Designing a minibinder for an Austropuccinia psidii integrase domain protein

The target is the integrase catalytic domain-containing protein of Austropuccinia psidii MF-1, possibly just one domain of it: MMIQIQEPKYPWEIAHMDWVTALPPGGDRSYNAFLVLVDRYSKTKMFLPCHKDDTAMDTAIMIWNKVISHTSLFQNIISDRDPKFTSALWTNLHNLFGAKLSFSTA

The starting binder is: PSVLQQLLLYYFAAVPDDPNALPIIIEEDDYTDEEIFEIIRQNAEGHPNYEEILAKLRRIIERAQQ

Every structure and outcome described here is computed rather than measured.

Design 1. The I26A form is predicted to perform worse against the target than the starting binder, our initial baseline. Binder Ile26 lies in a strand, hydrogen bonding backbone to backbone with target Lys45 and resting against target Phe47. Alanine keeps the bond but loses the ring contact, and the binder shifts. A methyl group is probably too short here.

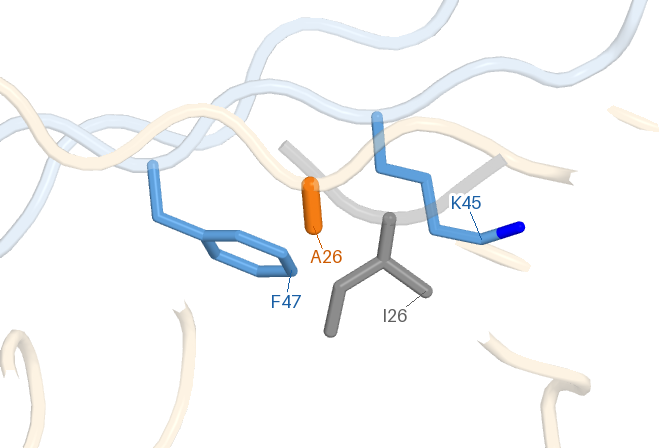
I26A near target Lys45 and Phe47, with the old side chain gray, the new one orange and target residues blue. These views use one predicted model apiece and draw its polar contacts as dashes; the text follows the consensus of the predictions, so the two can differ.

Design 2. Compared with the baseline, the binder carrying I26Q shows a large loss of predicted affinity. No reliable bound structure emerges. Glutamine has the length alanine lacks, but its amide is polar, so the two designs suggest that target Phe47 needs a sizeable hydrophobic partner.

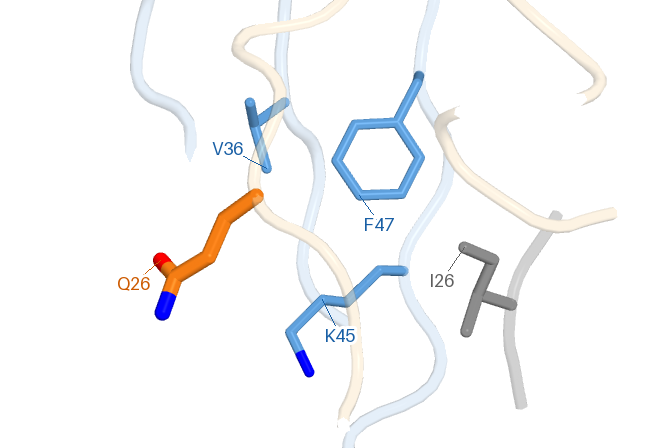
I26Q laid onto the baseline pose, with target Val36, Lys45 and Phe47.

Design 3. The F12I variant's predicted affinity sinks below the baseline. From the binder's first helix, Phe12 touches target Phe34, Phe47, Leu48 and Pro49. Isoleucine keeps Phe34 and Pro49 but trades the other two for Leu23 and Tyr31. A broad aromatic ring seems to suit this patch better than a branched chain.

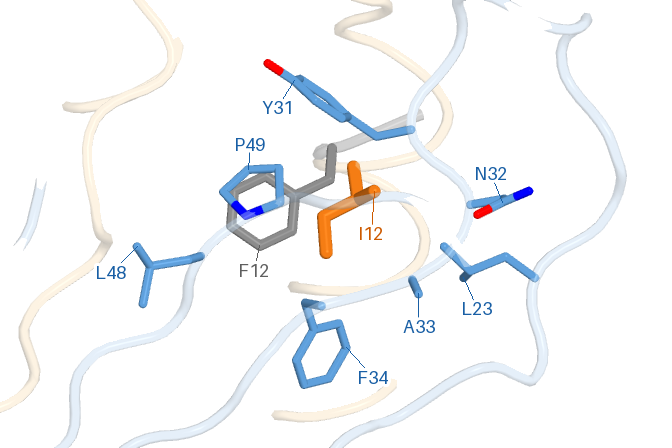
F12I among target residues including Leu23, Tyr31, Phe34, Leu48 and Pro49.

Design 4. If you make L4K, I24A and D29E together, predicted binding goes down sharply. In the baseline, binder Leu4 and Ile24 both lean on target Phe47, while binder Asp29 forms a salt bridge with target Lys45. The variant cannot be placed with confidence. Stripping hydrophobic cover from Phe47 is a plausible cause, though no substitution is isolated.

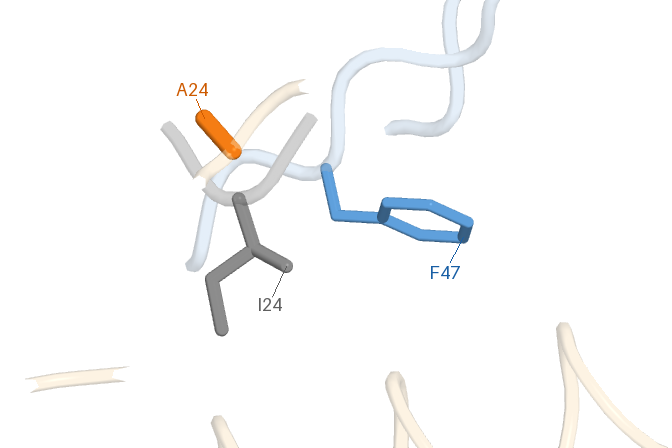
I24A beside target Phe47.

Design 5. If D18N is tested, it is expected to come out about level with the baseline, which we keep. This binder loop residue hydrogen bonds to target Tyr31 through a backbone contact, whether it is aspartate or asparagine. Its negative charge appears dispensable.

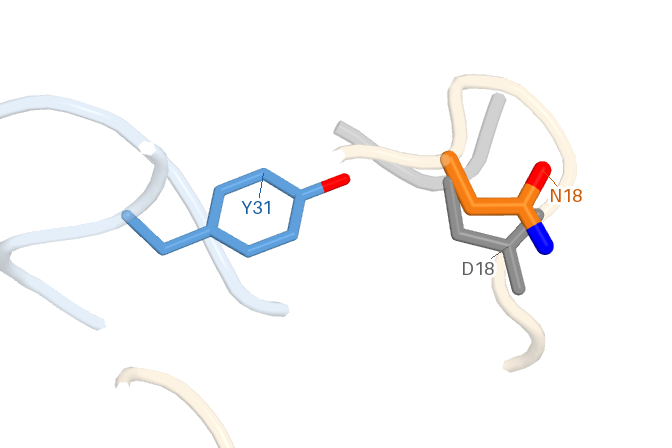
D18N beside target Tyr31.

Design 6. Consider P16I, P23T and I25E. Together they badly hurt predicted binding. In the baseline, binder Pro16 grazes target Ser30 and Tyr31, binder Pro23 sits against target Met46 and Leu48, and binder Ile25 meets target Met46 and His70. The variant's placement is uncertain. Polar groups may suit the greasy surface around Met46 poorly, but we cannot apportion the loss.

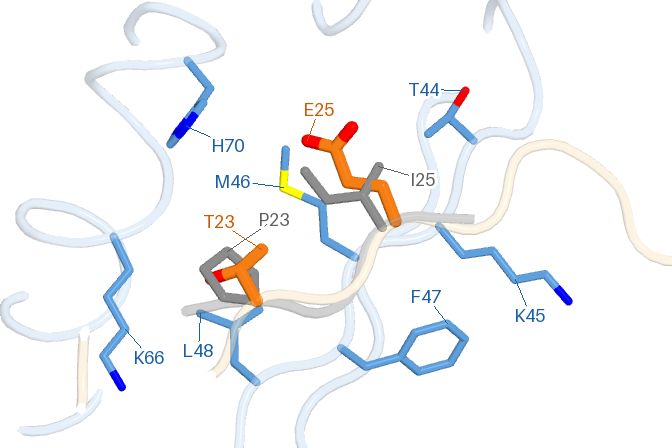
P23T and I25E with target residues including Met46, Leu48 and His70.

Design 7. Against the target, the form with F12L, I24V and D29L is predicted to perform far worse than the baseline. It has no dependable pose. The substitutions remove the binder's Phe12 ring, shorten its Ile24 beside target Phe47, and take away the charge that pairs with target Lys45. The ring is a reasonable suspect, given design 3.

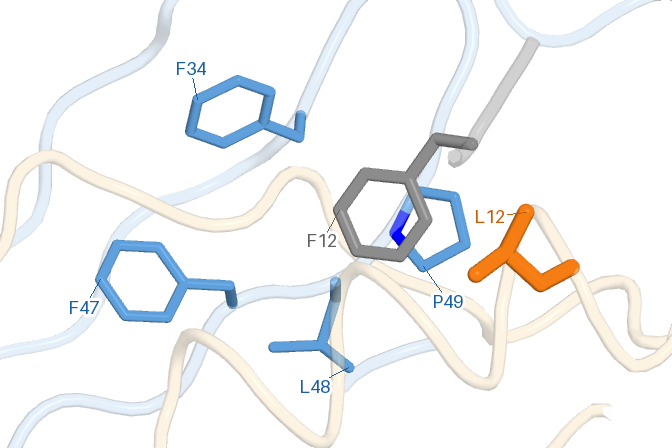
F12L laid onto the baseline pose, with target Phe34, Phe47, Leu48 and Pro49.

Design 8. The binder carrying I24V alone shows a gain in predicted affinity and becomes the new baseline. Valine, like isoleucine, is beta-branched and suits a strand, and it keeps both the backbone bond and the packing with target Phe47. The binder resettles: its Leu7, Tyr10 and Tyr11 gain contacts while its Leu4 and Leu8 lose them. The smaller side chain may ease the fit, although the contacts alone do not explain the gain.

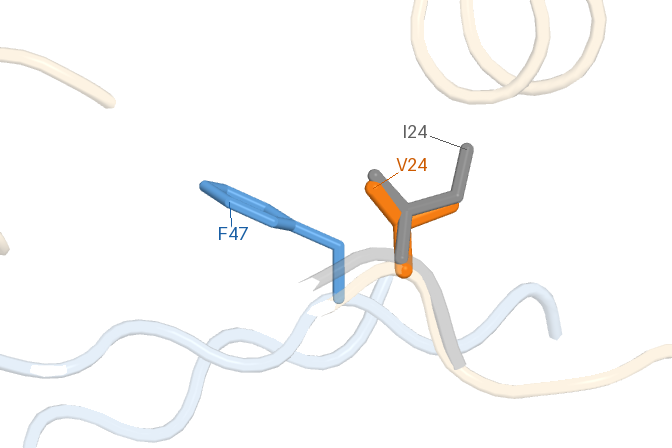
I24V beside target Phe47.

Design 9. With E28H, E52Y and I53E, predicted affinity sinks far below the baseline. Binder Glu28 only brushes target Ser42 and Thr44. In the binder's third helix, Glu52 touches target Ala22, and Ile53 touches target Val20, Ala22 and Leu23. The pose moves, and none of the replacements holds a lasting contact. Putting a charge where isoleucine meets hydrophobic residues may contribute.

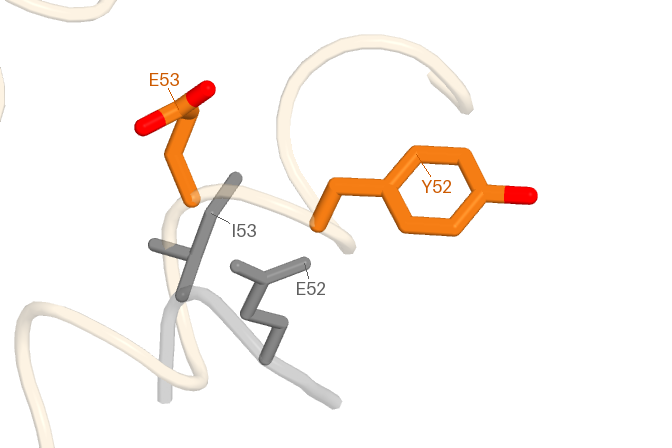
I53E and E52Y, with the old binder laid onto the new pose and no target residue close enough to draw.

Design 10. If you make L22E, predicted binding stays roughly put, and the baseline stands. Neither leucine nor glutamate at this binder loop position stays in contact with the target, which probably explains why such a large chemical change matters so little.

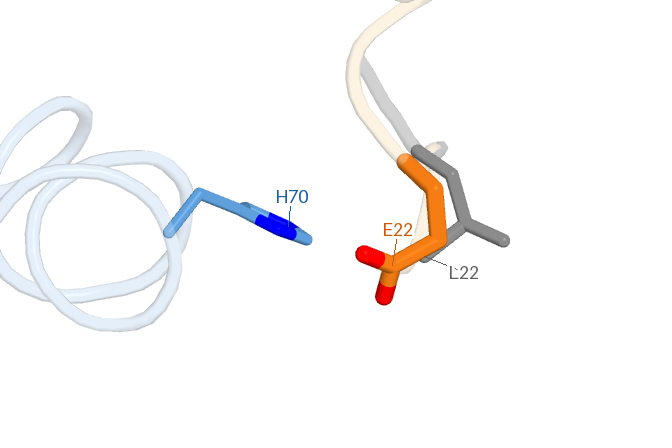
L22E with target His70.

Design 11. If P23Y is tested, it is expected to come out far behind the baseline. Binder Pro23, just before the strand, nestles against target Met46 and Leu48. With tyrosine, no trustworthy complex is found. The bulky ring may not fit, and the loop also loses proline's restraint on the backbone.

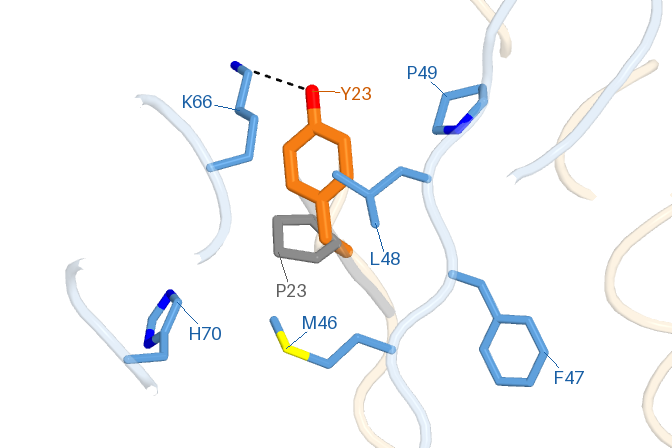
P23Y with target residues including Met46, Leu48 and Lys66.

Design 12. Take I25Q, E27F and A64S. The combination hurts predicted binding greatly. Binder Gln25 keeps target Met46 but loses His70, and binder Phe27 packs against target Thr44, which glutamate only skimmed. Binder residue 64 still meets target His16 and Val38, but its backbone hydrogen bond moves from Arg40 to Lys43. Binder Val24 also loses its packing on target Phe47. Poorer hydrophobic contact along the strand could explain the drop.

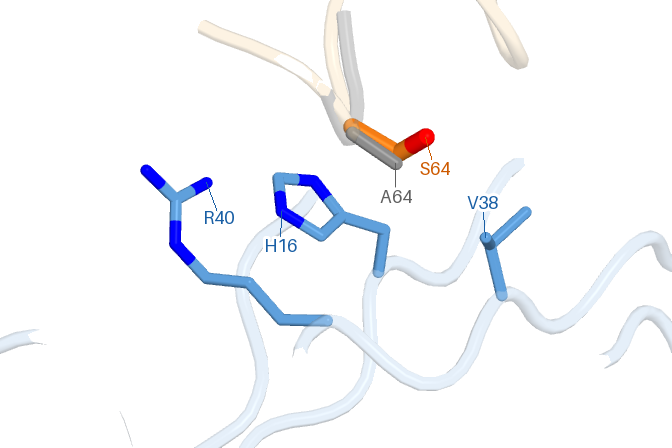
A64S with target His16, Val38 and Arg40.

Design 13. Against the target, the form with P16G, A21V and E27D is predicted to perform better than the baseline, and all three are carried forward. Binder Gly16 forms a backbone-to-backbone hydrogen bond with target Tyr31, which proline hardly reached. Glycine is flexible and, unlike proline, has an amide hydrogen. Binder Val21 keeps alanine's backbone bond to target Lys66 and adds packing on Pro49, while binder Asp27 settles against target Thr44. The first helix also shifts, restoring the contacts of binder Leu4 and Leu8 at the expense of Leu7, Tyr10 and Tyr11. Any of these changes could contribute.

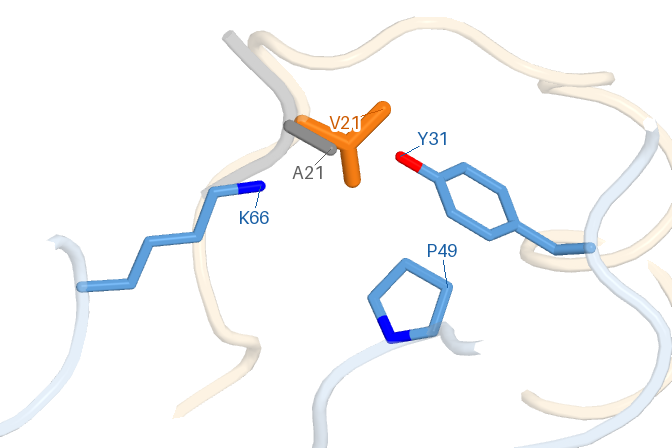
A21V with target Tyr31, Pro49 and Lys66.

Design 14. Compared with this baseline, the binder carrying L9R, F12L and D27M shows a steep loss of predicted affinity. Binder Leu9 normally lies against target Ala22, Leu23 and Phe34, a nonpolar patch unlikely to welcome arginine. The binder also gives up its Phe12 ring and the aspartate beside target Thr44. With no reliable structure, these effects cannot be separated.

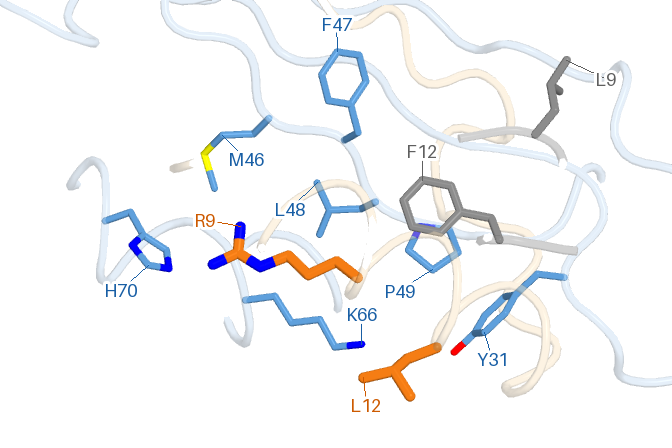
F12L and L9R laid onto the baseline pose, with target residues including Phe47, Leu48 and Pro49.

Design 15. With F12Y, A13K and I26T, predicted affinity falls far below the baseline. Tyrosine adds a hydroxyl to the binder ring beside target Phe34 and Phe47, lysine replaces a small alanine against target Pro24, and threonine offers target Phe47 a smaller, more polar partner. The binding mode becomes uncertain. Each substitution brings polarity to a nonpolar contact, a possible shared cause.

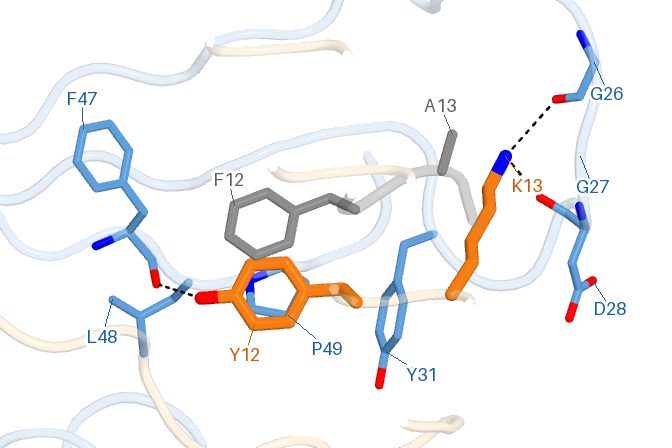
F12Y and A13K with target residues including Tyr31, Phe47, Leu48 and Pro49.

Design 16. If you make L4K, G16I and D27E, predicted binding goes down steeply. Lysine replaces a binder leucine on target Phe47, isoleucine restricts the loop that bonds to target Tyr31, and the acid beside target Thr44 lengthens again. No convincing pose results. Lys4 and Ile16 each appear in an earlier poorly ranked design, but neither is tested alone.

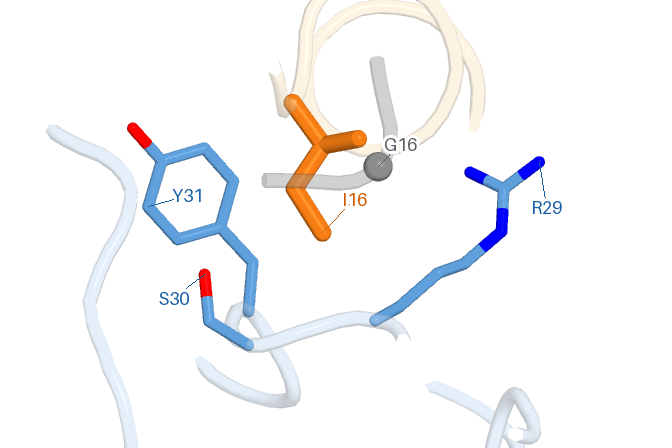
G16I with target Arg29, Ser30 and Tyr31.

Design 17. If A13S is tested, it is expected to come out about even with the baseline, so alanine stays. Binder Ala13 rests on target Pro24, whereas serine only lightly touches target Leu23 and Pro24. This small contact seems to contribute little.

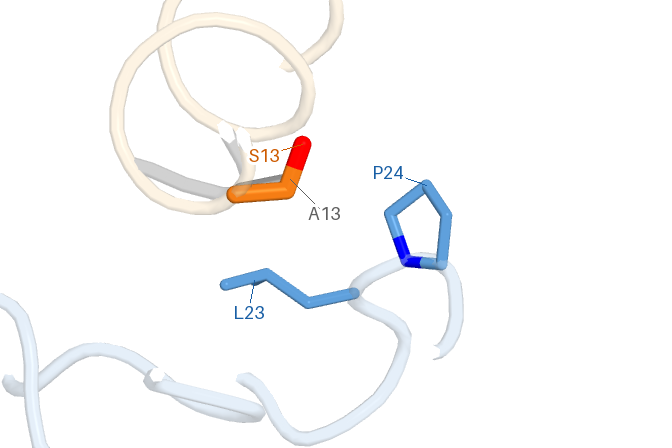
A13S with target Leu23 and Pro24.

Design 18. Consider P23G. It severely hurts predicted binding. Binder Pro23 now contacts target Met46, Leu48 and Lys66, while glycine merely skirts target Phe47, Leu48 and Pro49. Nearby, binder Gly16 and Pro19 lose their bonds to target Tyr31 and Lys66, and binder Val21 leaves target Pro49. Since both tyrosine and glycine fare poorly, proline's compact, rigid ring probably organizes the loop.

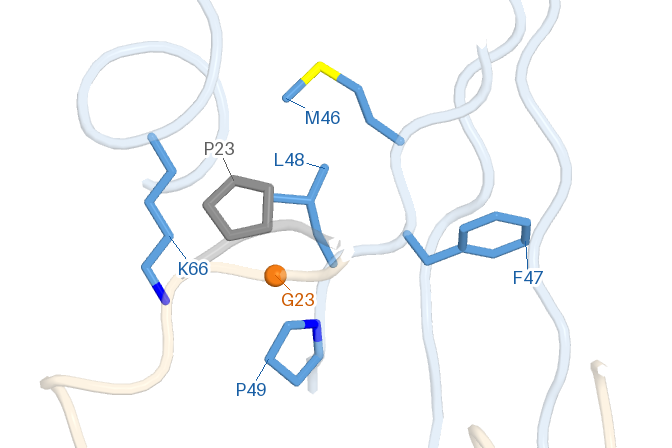
P23G with target Met46, Phe47, Leu48, Pro49 and Lys66.

The best binder overall is design 13, which carries P16G, A21V, I24V and E27D and is predicted to bind far better than the start: PSVLQQLLLYYFAAVGDDPNVLPVIIDEDDYTDEEIFEIIRQNAEGHPNYEEILAKLRRIIERAQQ

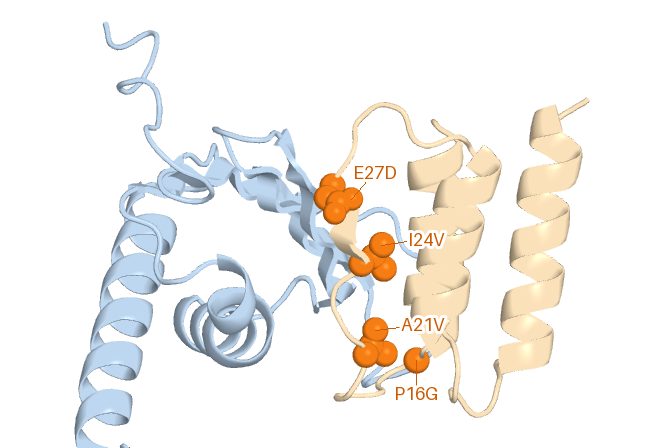
The final complex, with the target pale blue, the binder pale orange and side chains that differ from the start as orange spheres.

The predictions favor a binder that pairs a strand with target Lys45 and Phe47 and covers the neighboring hydrophobic surface. In the strand, they favor valine at 24 and isoleucine at 26, both against target Phe47. Ile25 lies against target Met46 and His70, though it is only ever changed in combination. The binder's first helix supplies Leu4, Leu8, Leu9 and Phe12 to the surface around target Phe34 and Phe47, with phenylalanine preferred to isoleucine at 12.

In the binder's loops, the predictions favor proline at 23 and, as a group, glycine at 16, valine at 21 and aspartate at 27. The best design also has a salt bridge from binder Asp17 to target Arg29, whose value is untested. Binder positions 13, 18 and 22 tolerate the single substitutions tried. The predictions argue against shrinking residue 26 to alanine or making it polar, against replacing Pro23, and, less certainly, against adding charged or polar groups to the hydrophobic contacts.